Q: How does a helical minibinder grip a sheet where small residues and exposed hydrophobic side chains lie between charged ones? That is the problem posed by this DUF3168 domain-containing protein from Rhodospirillaceae.

The target sequence, possibly a single domain, is: MSSAAVSALVLAQLDAAWTLTPVRRPNADFDPGGRPFVEVAFPGADVQRGAIGDASNPLWDEAGAFMCHVFVPANTGDAVARQLADALGDLFLRWDAPLGLTIWRRLASQEGARTVQGRPWYGVSFGLTYQFHTIG

The starting binder is: SGRAEREAERRLEEFRRAESAEEHRRRLRRLMRAILRAQRAGEYDEAEEILYQAIEAAIFGRFREVRSELMRELFRLLLELRREKREALEAAAQ

Co-folded model of the target and the binder:
Amino acid sequence: MSSAAVSALVLAQLDAAWTLTPVRRPNADFDPGGRPFVEVAFPGADVQRGAIGDASNPLWDEAGAFMCHVFVPANTGDAVARQLADALGDLFLRWDAPLGLTIWRRLASQEGARTVQGRPWYGVSFGLTYQFHTIG
Amino acid sequence: SGRAEREAERRLEEFRRAESAEEHRRRLRRLMRAILRAQRAGEYDEAEEILYQAIEAAIFGRFREVRSELMRELFRLLLELRREKREALEAAAQ
């Protein structure tokens, strides 16, 4: 699972720069009101000691991915979902991220019917891979 | 490219069709063995591309337990491949 530092940085960028839809947060009440919305999830990561640094101040490498999910109401076509997914991907790929964090690559999208809170939606999901360096 | 994206979608469809977690795990383990073969052959760009295919399959697979089990291992391999590639390039430049 991604570190708390990475998840905080990713969510802060979303808060700072995403204005096109509401954002659903993990473990929080949310009512989209029939509007498109987005969500980010952190499926996994690994942390290793890097080659650079010394015993007192080792360099740590984290690599992982986070998922971006776009949801639009069912029966409204797929074009809006794809456009929102591209915009969300660009928000992170064009991000001048804080020192130590690099977004590497957008993974291929998956799309199709989804059920959210017991109701039908259409979703587009993709992953973004990253590397994160820290000292200590 | 659109060709690479269509190939990725085809691979994801194959993993969605897995009938059981064991089948999904076996398919991911086959990809991981292919990564290791390319790594041992010094084919780091090929190994990394197969690794991204495995990460995609794990993330979008419908068996969350298999995803959780294998994601750490896949990212560990990614860090190793990038380090080895950098070391190989540095050695060649000297």

A: It has to cover nonpolar surface while finding partners for the polar groups it shields from water. Each candidate alters the current lead, initially the starting binder, and is compared with it. All structures and binding outcomes here come from computation, not experiment.

Q: What does Arg72Tyr do in helix 4?

A: It is computed to be unfavorable. Arg72 rests against the target's Asp46, whereas the tyrosine candidate cannot be placed reliably. Losing a positive charge beside that acid may be the cost.

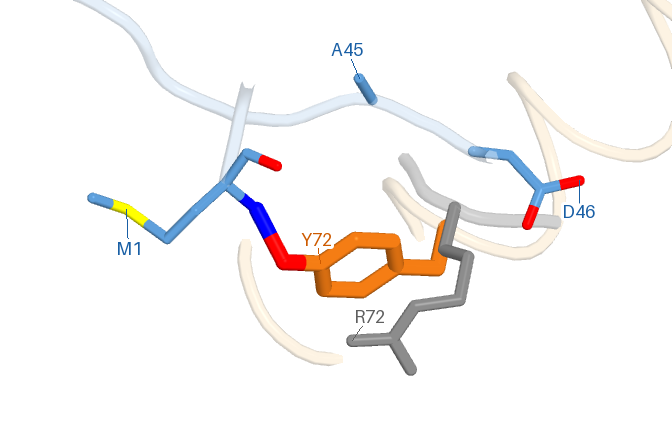
Arg72Tyr is shown near target Ala45 and Asp46, with the old side chain gray, the new one orange and target residues blue. In every panel, a dashed line is a polar contact in that particular model; some don't hold up in repeat predictions, and the text doesn't count them.

Q: And Phe60Met + Leu79Tyr, in helices 3 and 4?

A: The pair is computed to be unfavorable. Phe60 lies against target Met67, Gln110, Ser125 and Phe126, and Leu79 against target Gln48, Asp61 and Ala63. With both replaced, no dependable complex emerges, and neither substitution can be blamed alone.

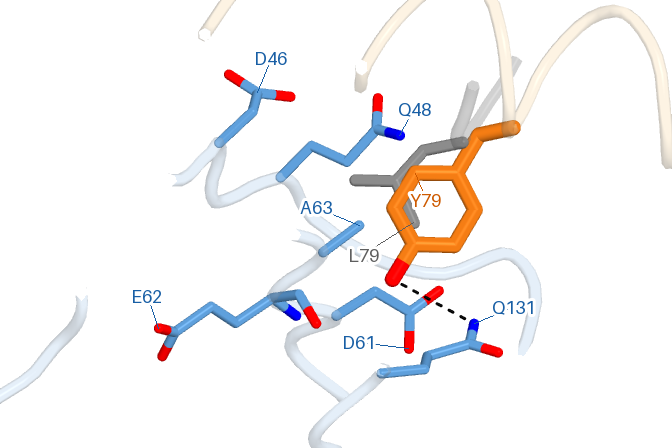
Leu79Tyr appears with target Gln48, Asp61 and Ala63.

Q: What about Phe60Leu by itself?

A: That is computed to be unfavorable, and the binder's placement becomes uncertain. Leucine remains hydrophobic but perhaps cannot span the target from Met67 to Phe126 as the ring does.

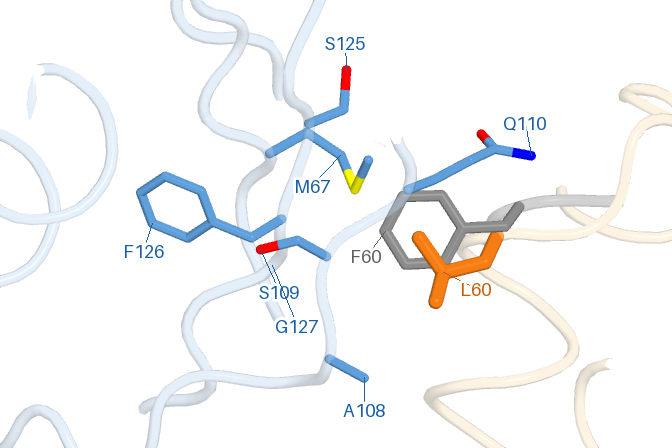
Phe60Leu is drawn with target Met67, Gln110, Ser125 and Phe126.

Q: How does Phe75His fare in helix 4?

A: It is computed to be unfavorable. Phe75 covers the target's Gly44, Ala45, Ala63, Gly64 and Ala65, small residues that leave room for a bulky partner. Histidine yields no trustworthy pose and may be too polar for this patch.

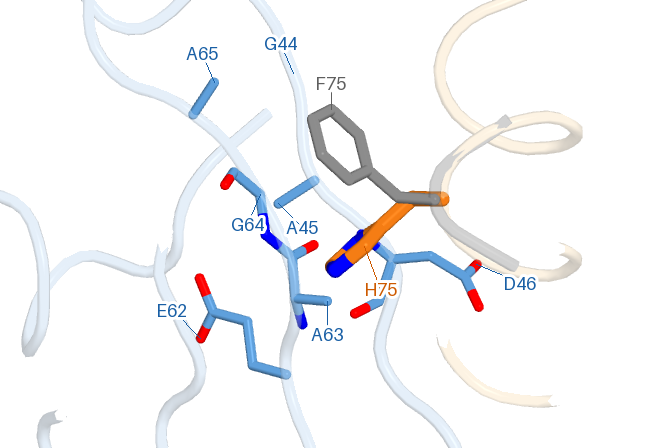
Phe75His, overlaid on the earlier design's pose, is shown near target Gly44, Ala45 and Ala63 through Ala65.

Q: What happens with Arg16Ala in helix 1?

A: The effect is computed to be neutral, so the current lead stays. Arginine touches target Gln110 and alanine makes no lasting contact, suggesting that this interaction contributes little.

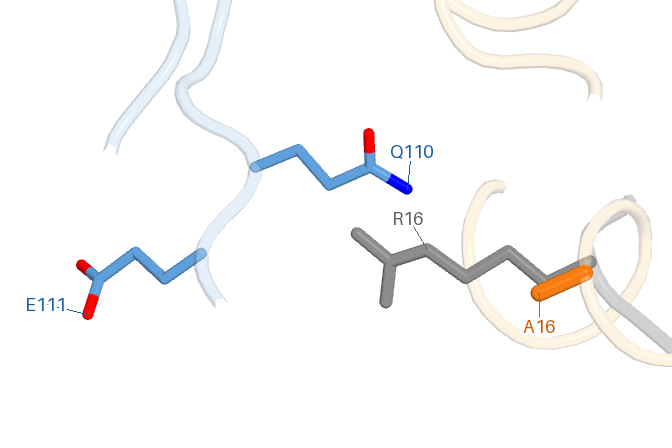
Arg16Ala appears beside target Gln110 and Glu111.

Q: And Phe60Tyr + Leu79Arg?

A: Together they are computed to be strongly favorable, and this candidate becomes the current lead. Tyr60 still touches target Met67 and Gln110, but trades packing against Ser125 and Phe126 for hydrogen bonds to the target backbone at Ala108 and Gly127. Arg79 retains leucine's packing partners, adding salt bridges to target Asp46 and Asp61 and a hydrogen bond to Gln48. The binder's Tyr52, Glu56 and Leu78 also gain contacts. Both substitutions appear to satisfy polar groups, so the credit cannot be divided.

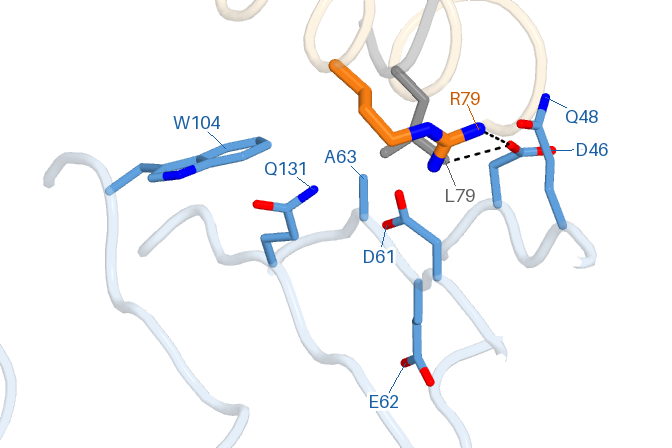
Leu79Arg is shown among target Asp46, Gln48, Asp61 and Ala63.

Q: On that background, what does Arg72Leu do?

A: It is computed to be unfavorable. Arg72 now only grazes target Ala45 and Asp46, while leucine sits against Asp46. As with tyrosine, an uncharged side chain may suit this acidic neighborhood less well.

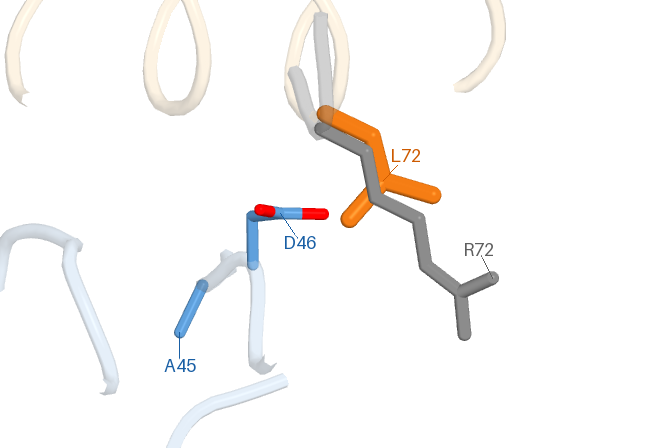
Arg72Leu is drawn beside target Ala45 and Asp46.

Q: How about Tyr52Gln in helix 3?

A: This substitution is computed to be unfavorable. The ring lies across target Arg105, Leu107 and Thr129, and glutamine keeps only Arg105. Reduced coverage is a plausible cause, though helix 4 contacts also shift.

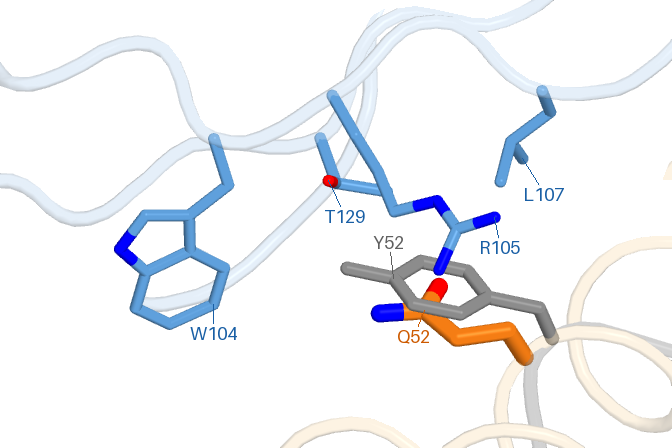
Tyr52Gln appears with target Arg105, Leu107 and Thr129.

Q: What comes of Ala8Ile + Phe75Lys?

A: The combination is computed to be strongly unfavorable, with no reliable bound arrangement. Ala8, in helix 1, merely brushes target Ala108, whereas Phe75 covers the glycine and alanine patch. Burying a charge there could be costly, but lysine's effect is not isolated.

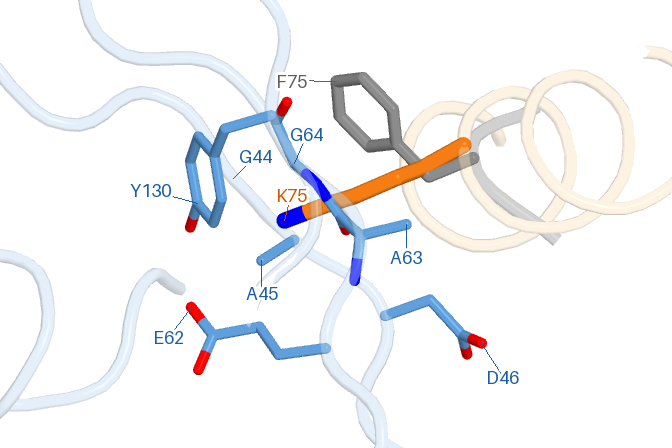
Phe75Lys, overlaid on the earlier design's pose, is shown near target Gly44, Ala45, Ala63 and Gly64.

Q: And Arg83Ile, farther along helix 4?

A: It is computed to be unfavorable. Arg83 forms a salt bridge with target Asp61, and isoleucine finds no steady partner, suggesting that the charge pair matters.

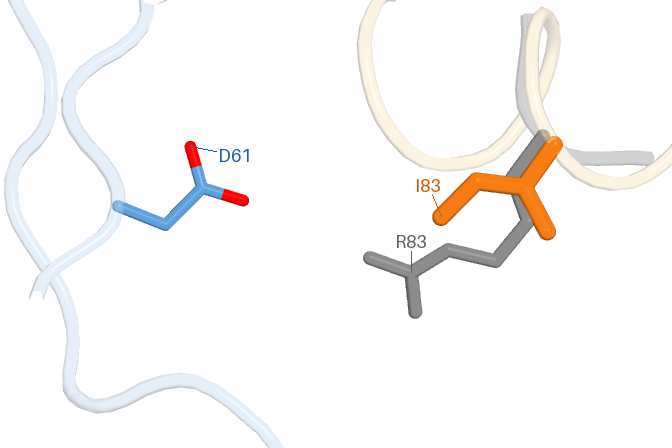
Arg83Ile is drawn with target Asp61.

Q: What about Glu9Lys + Tyr60Ile?

A: This candidate is computed to be unfavorable. In helix 1, position 9 loses a glancing contact with target Glu111. Ile60 keeps target Gln110 but gives up Met67 and the backbone hydrogen bonds, while helix 4 contacts shift. Losing the ring and hydroxyl could explain the result, although Lys9 may contribute.

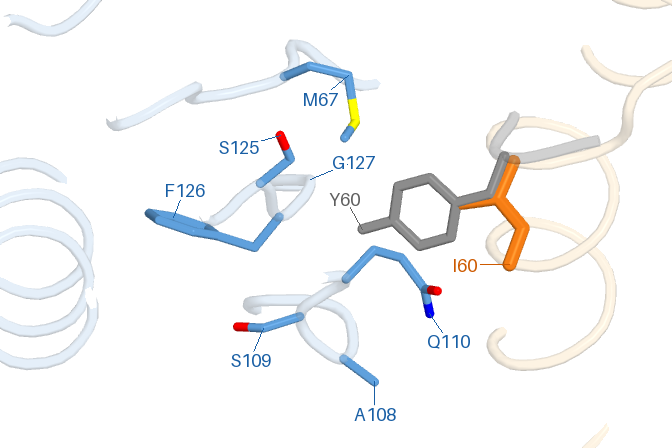
Tyr60Ile appears among target Met67, Ala108, Gln110 and Gly127.

Q: How does Ile59Met fare in helix 3?

A: It is computed to be favorable and joins the current lead. Methionine preserves isoleucine's contacts with target Pro43 and Met67 and also reaches Gly127, probably because it is longer and unbranched. Binder Phe75 exchanges target Gly44 and Ala45 for Thr129, but that also happens in unfavorable candidates and explains little.

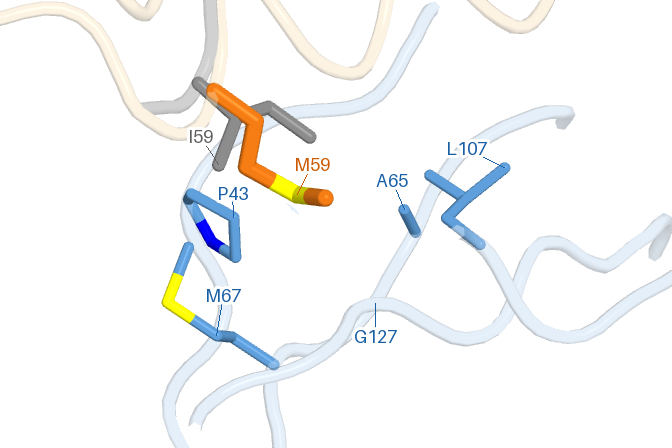
Ile59Met is shown with target Pro43, Met67 and Gly127.

Q: What does Phe75Leu do?

A: Leucine is computed to be favorable and is carried forward. It holds target Ala63, Gly64 and Ala65 while giving up Thr129, which binder Leu78 picks up. Met59 gains target Leu107, and Arg72 gains target Ala45. A more compact hydrophobic side chain may let its neighbors settle closer.

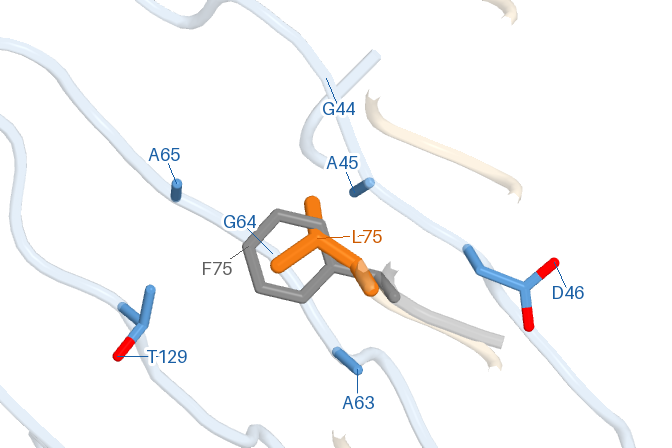
Phe75Leu is drawn with target Ala63, Gly64, Ala65 and Thr129.

Q: And Ile50Thr in helix 3?

A: It is computed to be neutral and is not kept. Neither side chain steadily touches the target. A salt bridge appears between binder Arg72 and target Asp46 without evident benefit.

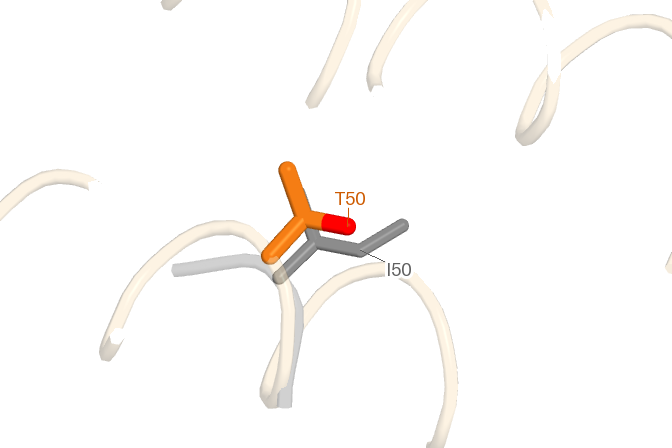
Ile50Thr is shown with no target residue near enough to draw.

Q: What happens with Leu75Ala?

A: Alanine is computed to be strongly unfavorable. It retains target Ala63 but loses Gly64 and Ala65, probably leaving the patch underfilled, and binder Arg79 loses target Trp104. New contacts, including a salt bridge from binder Arg76 to target Asp46, do not compensate.

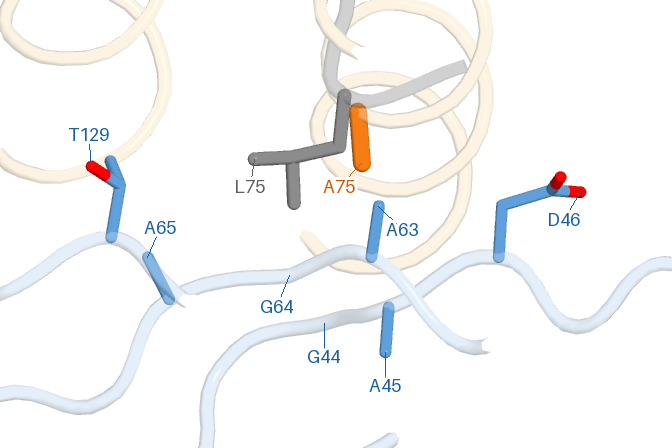
Leu75Ala appears beside target Ala63, Gly64 and Ala65.

Q: How about Glu9Arg + Ala58Val, in helices 1 and 3?

A: The pair is computed to be neutral, leaving the current lead unchanged. Neither position has a persistent target contact before or after.

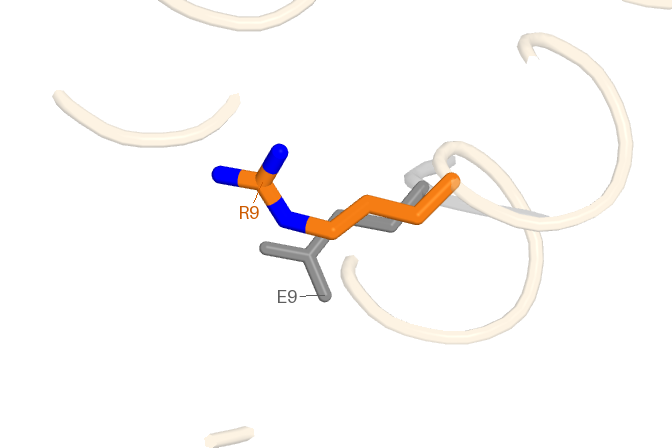
Glu9Arg is shown with no target residue within drawing range.

Q: Which design comes out best overall?

A: The one carrying Ile59Met + Phe60Tyr + Phe75Leu + Leu79Arg. It is computed to be strongly favorable relative to the start, with a confidently predicted interface.

Its sequence is: SGRAEREAERRLEEFRRAESAEEHRRRLRRLMRAILRAQRAGEYDEAEEILYQAIEAAMYGRFREVRSELMRELLRLLRELRREKREALEAAAQ

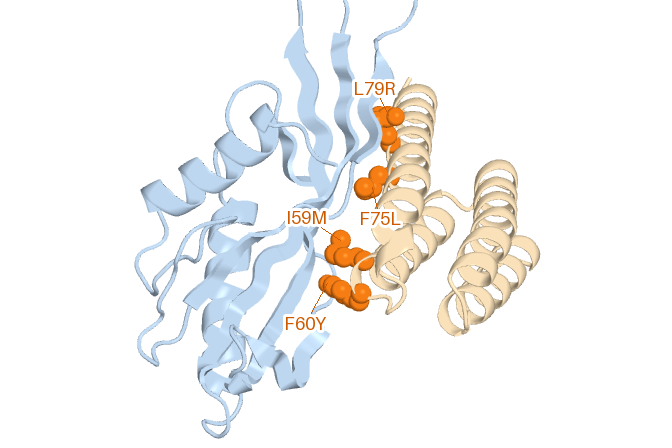
The final complex shows the target in pale blue and the binder in pale orange, with side chains that differ from the start as orange spheres.

Q: So what does this target want from a binder?

A: The predictions favor hydrophobic packing from helices 3 and 4, bordered by matched charges. On helix 3, they favor Tyr52 across target Arg105, Leu107 and Thr129, a flexible Met59 near target Met67, and an aromatic ring at 60. Tyrosine there can hydrogen-bond to the target backbone, though its advantage is seen only together with Arg79.

On helix 4, they favor leucine at 75 over the glycine and alanine patch, and arginines at 72, 79 and 83 near target Asp46 and Asp61. The binder's Glu49, Glu56, Arg76, Leu78 and Arg82 also make modelled contacts, but no candidate varies them.

The predictions argue against polar or tiny side chains at 75, removing the rings at 52 or 60, and replacing Arg72 or Arg83 with uncharged residues.